The starting design was an antibody Fv against a plasmid stabilization system protein from Flavobacterium. All structures and outcomes here were computed from predicted interfaces, not measured.

Target sequence: MNYNVKILEEARFDFIESFEYYKEINLKLGEQFKNSFKRSLKTIKSNPLLFQIRYNNTRVIFVKSFPYLIHFSLEGDTILIKAIFHTSRDSKIWITRK

Starting design: VH: QVQLQESGPGLVKPSETLSLTCTVSGFSVSKSYWHWVRQAPGKGLEWLGVITPVGRPSYNTPFTSRLTISVDTSKNQFSLKLSSVTAADTAVYYCARSKALYLLHWGQGTLVTVSS VL: EIVLTQSPDFQSVTPKEKVTITCRASQSVGHRLHWYQQKPDQSPKLLIKHVNQLESGIPSRFSGSGSGTDFTLTINSLEAEDAATYYCQQGDPRSATFGQGTKLEIK

Folding the sequences together gives this model.
Amino acid sequence: MNYNVKILEEARFDFIESFEYYKEINLKLGEQFKNSFKRSLKTIKSNPLLFQIRYNNTRVIFVKSFPYLIHFSLEGDTILIKAIFHTSRDSKIWITRK
Amino acid sequence: QVQLQESGPGLVKPSETLSLTCTVSGFSVSKSYWHWVRQAPGKGLEWLGVITPVGRPSYNTPFTSRLTISVDTSKNQFSLKLSSVTAADTAVYYCARSKALYLLHWGQGTLVTVSS
Amino acid sequence: EIVLTQSPDFQSVTPKEKVTITCRASQSVGHRLHWYQQKPDQSPKLLIKHVNQLESGIPSRFSGSGSGTDFTLTINSLEAEDAATYYCQQGDPRSATFGQGTKLEIK
Repeated sequence: MNYNVKILEEARFDFIESFEYYKEINLKLGEQFKNSFKRSLKTIKSNPLLFQIRYNNTRVIFVKSFPYLIHFSLEGDTILIKAIFHTSRDSKIWITRK
Repeated sequence: QVQLQESGPGLVKPSETLSLTCTVSGFSVSKSYWHWVRQAPGKGLEWLGVITPVGRPSYNTPFTSRLTISVDTSKNQFSLKLSSVTAADTAVYYCARSKALYLLHWGQGTLVTVSS
Repeated sequence: EIVLTQSPDFQSVTPKEKVTITCRASQSVGHRLHWYQQKPDQSPKLLIKHVNQLESGIPSRFSGSGSGTDFTLTINSLEAEDAATYYCQQGDPRSATFGQGTKLEIK
């Protein structure tokens, strides 16, 4: 199955804020975060159904090696990236976000 | 240089809606995350919520039923509405802009008193 | 939900002394810990970002340290103008949490 990945604009800004955070710590860490995000997107694209639904038709995967979760849904042949949250965020907030 | 200025009524009656606007200059409201933070007299800072660059709010849990944050891109403003207020909502209200997960630019704050 | 607990709530201090304020997070926050100074009738001002990075224009007598859950703001050789309330803060792209504050008074 060949899936299309679409990143919602608000998730793009979530990524930018987290990327800027790591970049302000040091440039190498910022690049590592970006690269890990890209690897996680590839993992989602290859096997989106491996990740069980956690809430509201939404699945989660770690940004590899970082304490961030990518929130996504599968809508037909499109993988929709909806948010990027730190793992310490209360899961009840995830449910009420929608 | 980025500047934020809160405006709105300084006195609100109990059970009514507190309404404030933050006017932003030197930066586009559609390009950052914008926060509301309040401080009751003699108390600490309390984060209320944020609105994303695309206009989607996220609220601190105790306020999810009473708080609305919105943006008006044509006026370069964002706003707060807090419904069903009580004396406990008396506070100085600040608007702020975040960058890289910290709050960098702050307004001067405006005191809102909830009293009959 | 992450709770930030500062210690002490209040401290009366003598000029030229070293002052230490702590902030403890209920869960690890990595380097997502920032410090603010608020003088009476003023907006909060960012002092230190990302645990230990001094914001531009802040005197070098301020420093930050720590990681994970335990963080410290240090003021070396306190000056009278440092009388203020200090807050720690953590967050992610769509949330923020403040500690309850630590008030410093001089003399």

Numbering runs sequentially along each chain. Binder residues carry VH or VL, and unprefixed residues belong to the target.

The Fv sat along an acidic target helix. VH R56 and VL R94 formed salt bridges with E10, the latter also with D14, while VH Y33 lay against F13 and E17. Further along, VH A100, VH L101 and VL H50 helped enclose Y21, and VH K99 and VL K49 paired with E24. VL also reached the strand and loop from F85 to R89.

## Design 1: VH L101I and VH Y102F

This form was predicted to perform far worse than the parent sequence. In CDR-H3, VH L101 had rested on E17 and Y21, and VH Y102 had hydrogen-bonded to E24. The mutant could not be placed reliably, so the altered branching and missing hydroxyl were only possible causes.

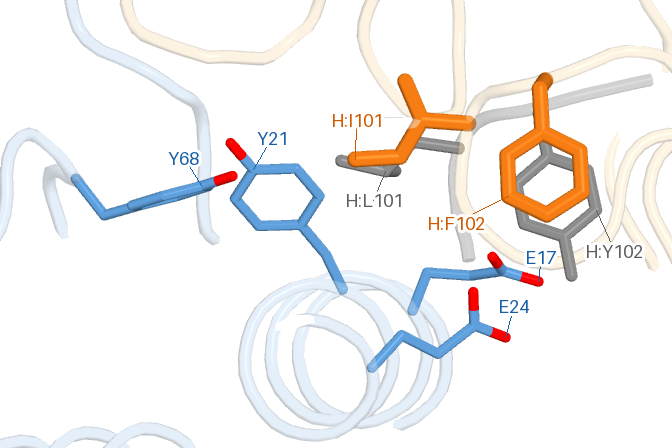
VH L101I and VH Y102F near E17, Y21, E24 and Y68, with old side chains gray, new ones orange and target residues blue. In every panel, a dashed line is a polar contact in that particular model; only those that persist from model to model count as bonds in the text.

## Design 2: VL S28W and VL H50R

For this pair, predicted binding was much lower. VL S28 in CDR-L1 had only grazed H86 and S88, whereas VL H50 in CDR-L2 had fitted against Y21, E24 and I25, hydrogen-bonding to E24. Either larger side chain may have been hard to accommodate, but no dependable pose emerged.

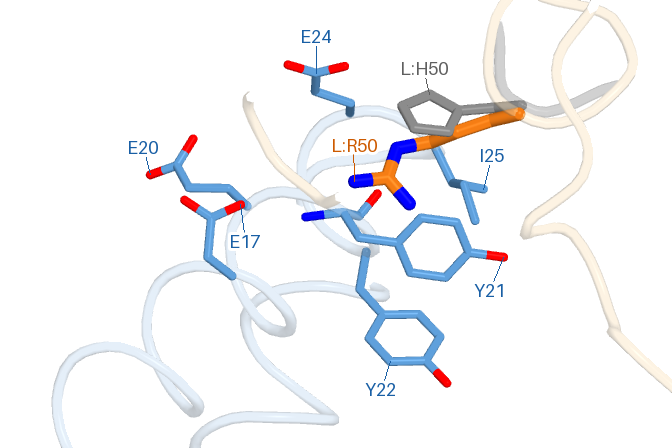
VL H50R overlaid on the earlier pose, near Y21, E24 and I25.

## Design 3: VL Q53I and VL P93L

Against the parent sequence, this variant won by a wide margin on predicted affinity, and both mutations were carried forward. VL I53 in CDR-L2 gave up a hydrogen bond to the E24 backbone. VL L93 in CDR-L3 touched D14 and E17, as proline had. Elsewhere, VH T52 gained a hydrogen bond to E10 and VL I2 left S88. Replacing proline may have let the loop settle, though the contacts hardly explained so large a gain.

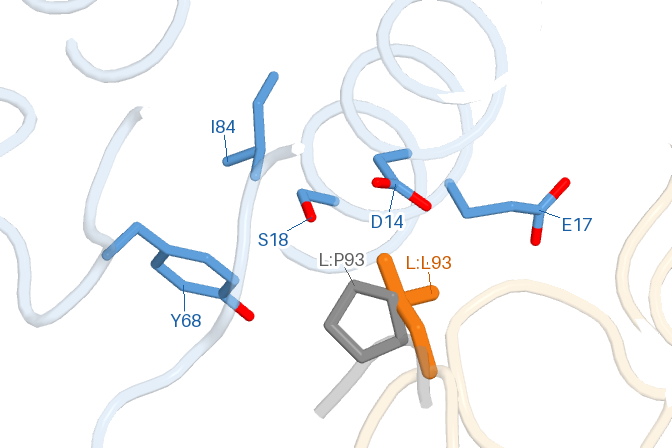
VL P93L beside D14, E17, S18, Y68 and I84.

## Design 4: VH Y33M and VH K99N

The modelled form performed far worse than the parent sequence. VH Y33 in CDR-H1 had hydrogen-bonded to D14, and VH K99 in CDR-H3 had formed a salt bridge with E24. Methionine lacks the hydroxyl and asparagine the charge, but without a trustworthy pose the cause remained open.

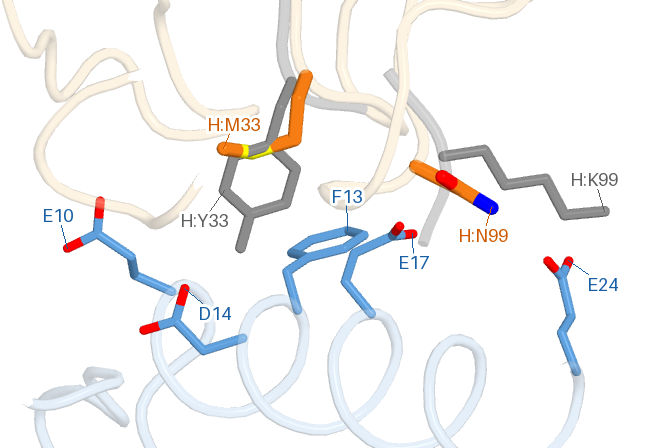
VH Y33M and VH K99N overlaid on the earlier pose, near F13, D14, E17 and E24.

## Design 5: VH P53Y and VH L101W

With these mutations, computed binding fell sharply. VH Y53 in CDR-H2 kept proline's contact with F13 and added a hydrogen bond to E9. VH W101 spread beyond Y21 to E17, S18 and Y68. However, VH T52 lost E10 and VL R94 lost its D14 salt bridge, suggesting that the added bulk displaced useful polar contacts.

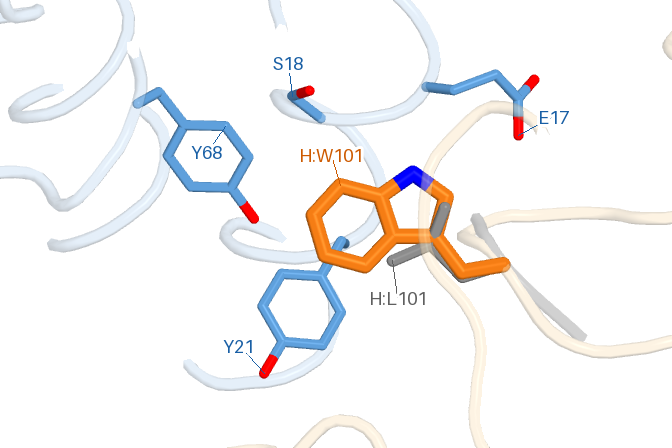
VH L101W among E17, S18, Y21 and Y68.

## Design 6: VL V29L and VL S95E

This variant beat the parent sequence on predicted affinity, and both mutations were kept. VL position 29 in CDR-L1 made no consistent target contact before or after. In CDR-L3, VL E95 formed a salt bridge with R89, where serine had lacked a stable partner. That pairing plausibly helped, although the mutations were not tested separately.

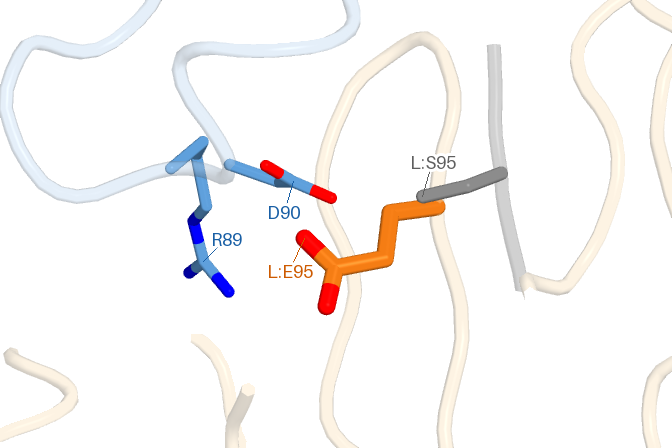
VL S95E beside R89 and D90.

## Design 7: VH S30F and VH L101I

In the prediction, this form fared far worse than the parent sequence. VH F30 in CDR-H1 lost serine's faint contact with F13, and VH I101 lay against E17 instead of Y21 in a different pose. Isoleucine branches closer to the backbone than leucine and may have fitted poorly here.

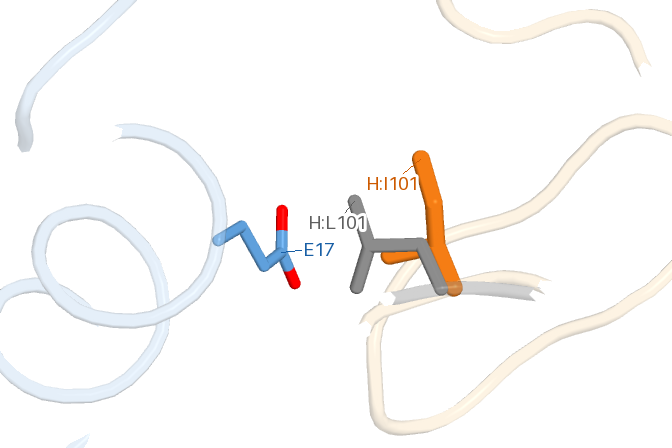
VH L101I near E17, with the old binder overlaid on the new pose.

## Design 8: VH T52N and VH S98M

For this pair, predicted binding was higher, and both mutations entered the parent sequence. VH N52 in CDR-H2 preserved the hydrogen bond to E10. In CDR-H3, the longer VH M98 rested on E17, which serine had scarcely reached. VH A100 also gained contact with E24, and VL R94 a hydrogen bond to the I84 backbone, consistent with a snugger fit.

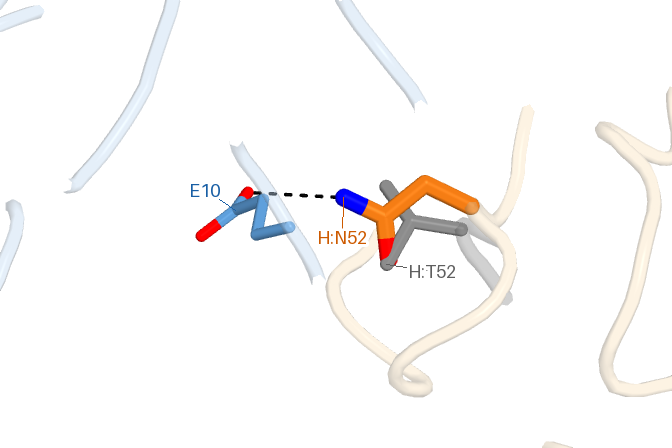
VH T52N beside E10.

## Design 9: VH N52Y and VL G30E

Against the parent sequence, this variant lost on computed affinity. VH Y52 leaned on E10 without hydrogen-bonding to it. VL E30 in CDR-L1 gained a hydrogen bond to H86, where glycine had only brushed Y21. That gain apparently did not offset the losses, which included hydrogen bonds from VH Y33 to the F13 backbone and from the VL R32 backbone to Y21.

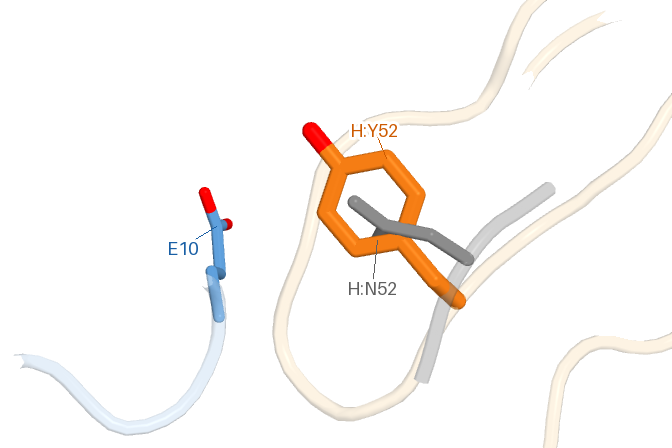
VH N52Y beside E10.

## Design 10: VH N52I and VL E95R

This form was predicted to do far worse than the parent sequence. VH I52 traded the E10 hydrogen bond for nonpolar contact with E10 and F13. VL R95 lost the salt bridge to R89, whose positive charge it now shared. Removing both polar pairings probably contributed.

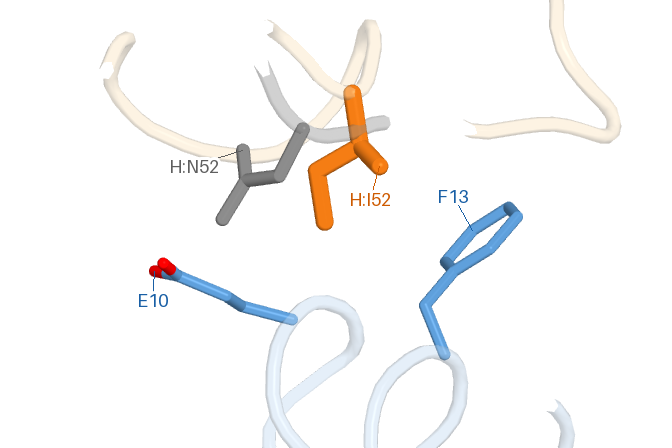
VH N52I beside E10 and F13.

## Design 11: VH A100H and VL R94M

Here, modelled binding was lower. VH H100 in CDR-H3 kept the backbone hydrogen bond to E17 and added a bond to E24, but left Y21, while VH K99 lost its E24 salt bridge. In CDR-L3, neutral VL M94 gave up arginine's bridges to E10 and D14, a likely cost against this acidic surface.

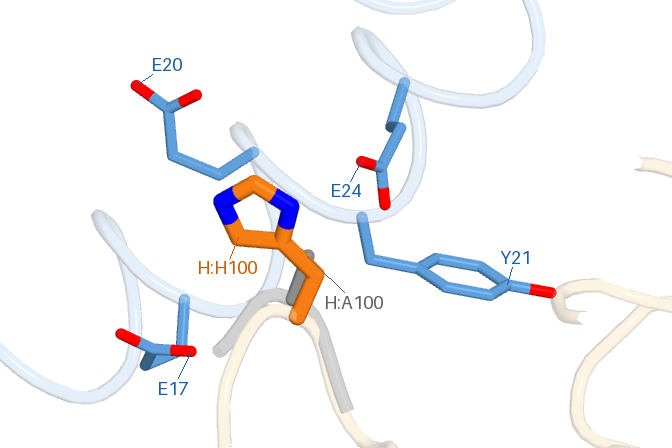
VH A100H among E17, E20, Y21 and E24.

## Design 12: VH K99N and VL R94V

This variant trailed the parent sequence on predicted affinity. VH N99 reduced the E24 salt bridge to a hydrogen bond. VL V94 touched F85, R89 and I93 but no longer bonded to E10, D14 or the I84 backbone. Nonpolar contact seemed an incomplete substitute for the lost charge pairs.

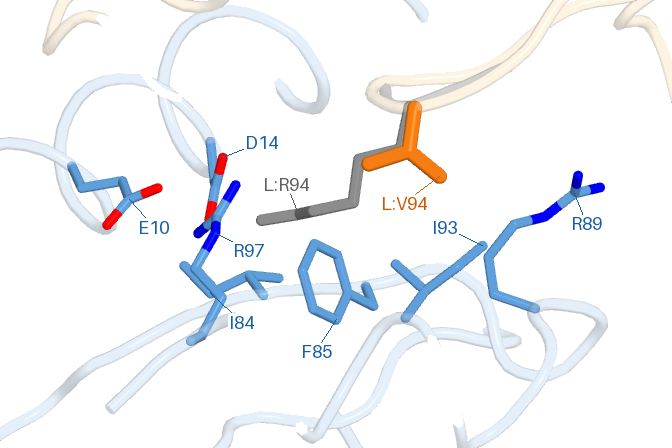
VL R94V with E10, D14, I84, F85, R89, I93 and R97.

## Design 13: VH Y33R and VH K99Q

The modelled form performed on a par with the parent sequence, which was retained. VH R33 exchanged tyrosine's hydrogen bonds and its contacts with F13 and E17 for a D14 salt bridge. VH Q99 held E24 by a hydrogen bond instead of a salt bridge, and VL R94 lost its bridge to E10. The new charge pair may have balanced these losses.

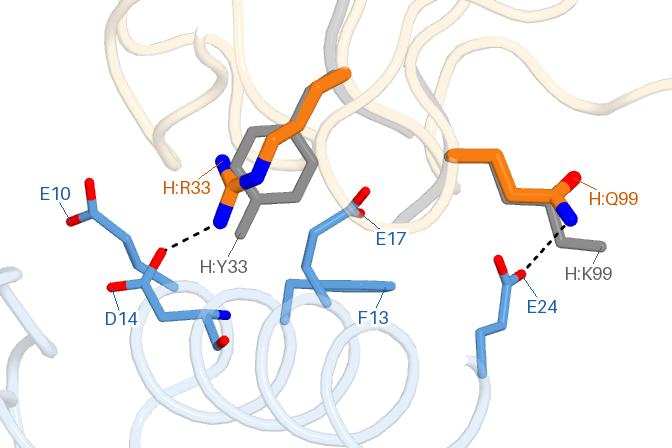
VH Y33R and VH K99Q near E10, F13, D14, E17 and E24.

## Design 14: VH S30P and VH R56K

For these mutations, predicted binding held about steady, and neither was kept. VH P30, like serine, only skimmed F13. VH K56 in CDR-H2 lost arginine's close packing but kept the E10 salt bridge, still near the like-charged R97. Either basic side chain appeared adequate.

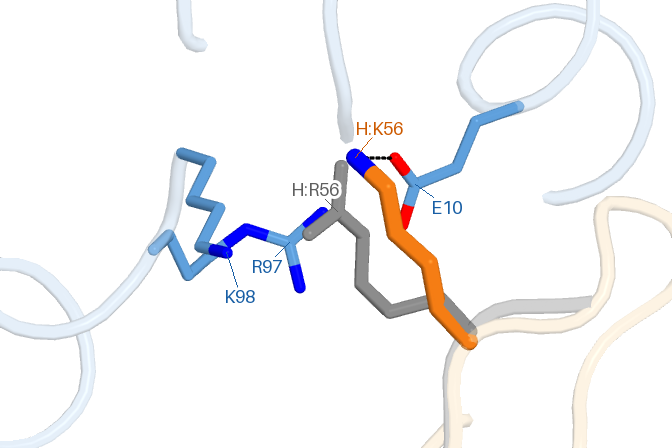
VH R56K near E10, R97 and K98.

## Design 15: VL H50Y and VL L93R

Against the parent sequence, this variant lost heavily on expected affinity. VL Y50 stayed against Y21 and E24 but lost I25 and the E24 hydrogen bond. VL R93 moved from D14 toward F13, bringing its charge near R97. The pose shifted and VH Y33 lost its hydrogen bonds, suggesting that one or both larger residues did not fit.

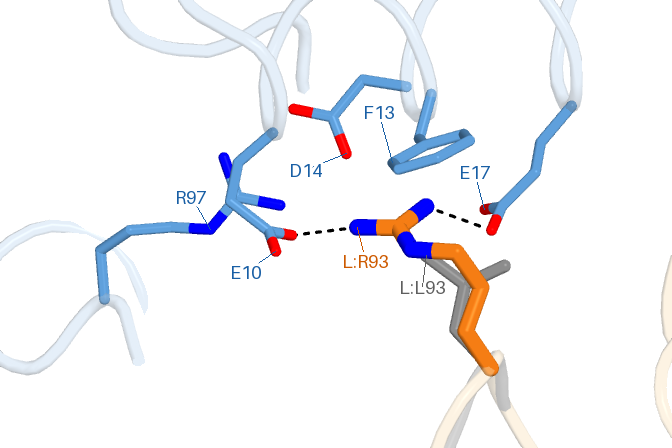
VL L93R near F13, D14, E17 and R97, with the old binder overlaid on the new pose.

## Design 16: VH R56Q and VL L93Y

This form was computed to perform far worse than the parent sequence. VH Q56 replaced the E10 salt bridge with a hydrogen bond. VL Y93 kept D14 and bonded to the I84 backbone, but left E17. E10 also lost its bonds to VH N52 and VL R94, so a weakened network there was a plausible cause.

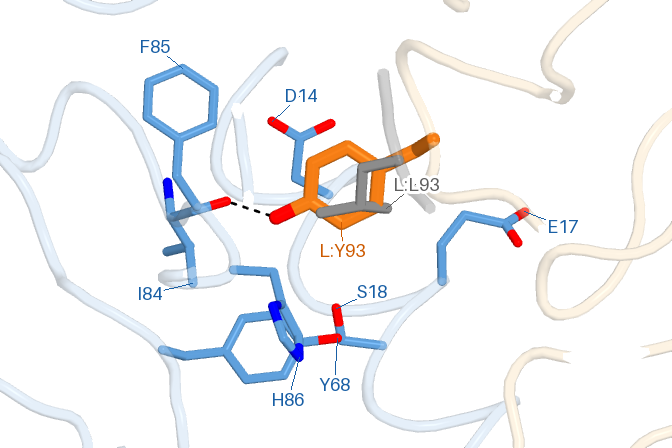
VL L93Y near D14, E17, Y68 and I84.

## Design 17: VH V54N and VL R32W

For this pair, predicted binding was far lower. VH V54 in CDR-H2 had rested on E9 and E10, and VL R32 in CDR-L1 on Y21 and H86. A polar amide or a broad indole may have disturbed that fit, but the pose was too uncertain to tell.

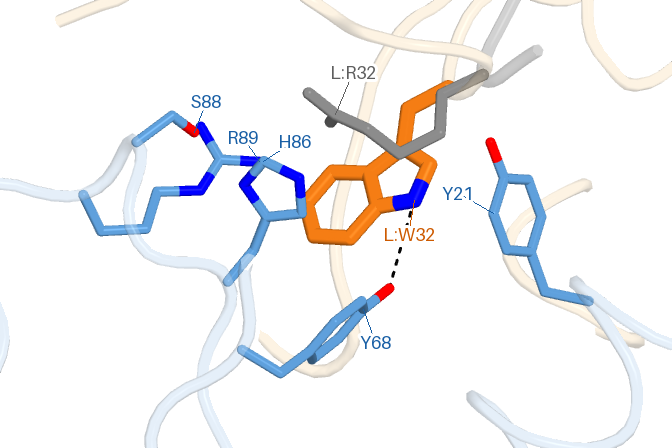
VL R32W near Y21, Y68, H86, S88 and R89.

## The final sequence and what the predictions favored

Design 8 ranked highest, with predicted binding far better than that of the starting design. It carried VH T52N, VH S98M, VL V29L, VL Q53I, VL P93L and VL S95E.

Final sequence: VH: QVQLQESGPGLVKPSETLSLTCTVSGFSVSKSYWHWVRQAPGKGLEWLGVINPVGRPSYNTPFTSRLTISVDTSKNQFSLKLSSVTAADTAVYYCARMKALYLLHWGQGTLVTVSS VL: EIVLTQSPDFQSVTPKEKVTITCRASQSLGHRLHWYQQKPDQSPKLLIKHVNILESGIPSRFSGSGSGTDFTLTINSLEAEDAATYYCQQGDLREATFGQGTKLEIK

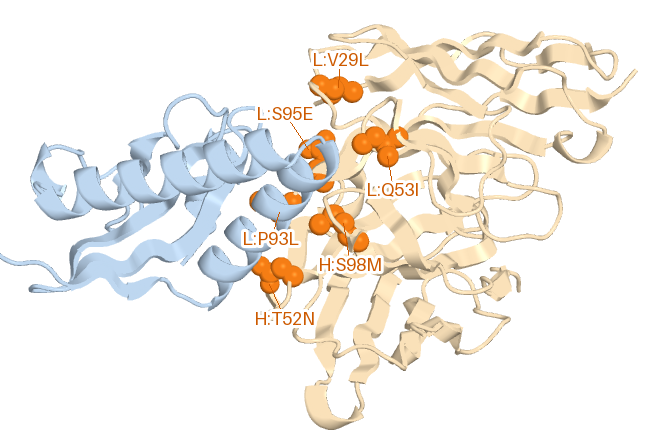
The final complex, with the target pale blue, the binder pale orange and side chains that differ from the start as orange spheres.

Because mutations came in pairs, preferences at single positions remained inferences. The predictions favored matching the target's charges: basic VH 56 and VL 94 at the E10 and D14 patch, a small hydrogen-bonding residue at VH 52 for E10, and acidic VL 95 facing R89. E24 was held by VH K99, VH Y102, VL K49 and VL H50. VH Y33 covered F13, D14 and E17, although arginine there was tolerated alongside glutamine at VH 99.

Between the charge pairs, the predictions favored moderately sized nonpolar side chains: leucine at VH 101 against Y21, leucine at VL 93 against D14 and E17, and methionine at VH 98 against E17. They disfavored designs that replaced VH L101 with isoleucine or tryptophan, enlarged VL H50 or VL L93, put tryptophan at VL 32, removed the charge of VL R94 or reversed that of VL E95. New contacts from bulky rings did not improve predicted binding when existing polar pairings were lost with them.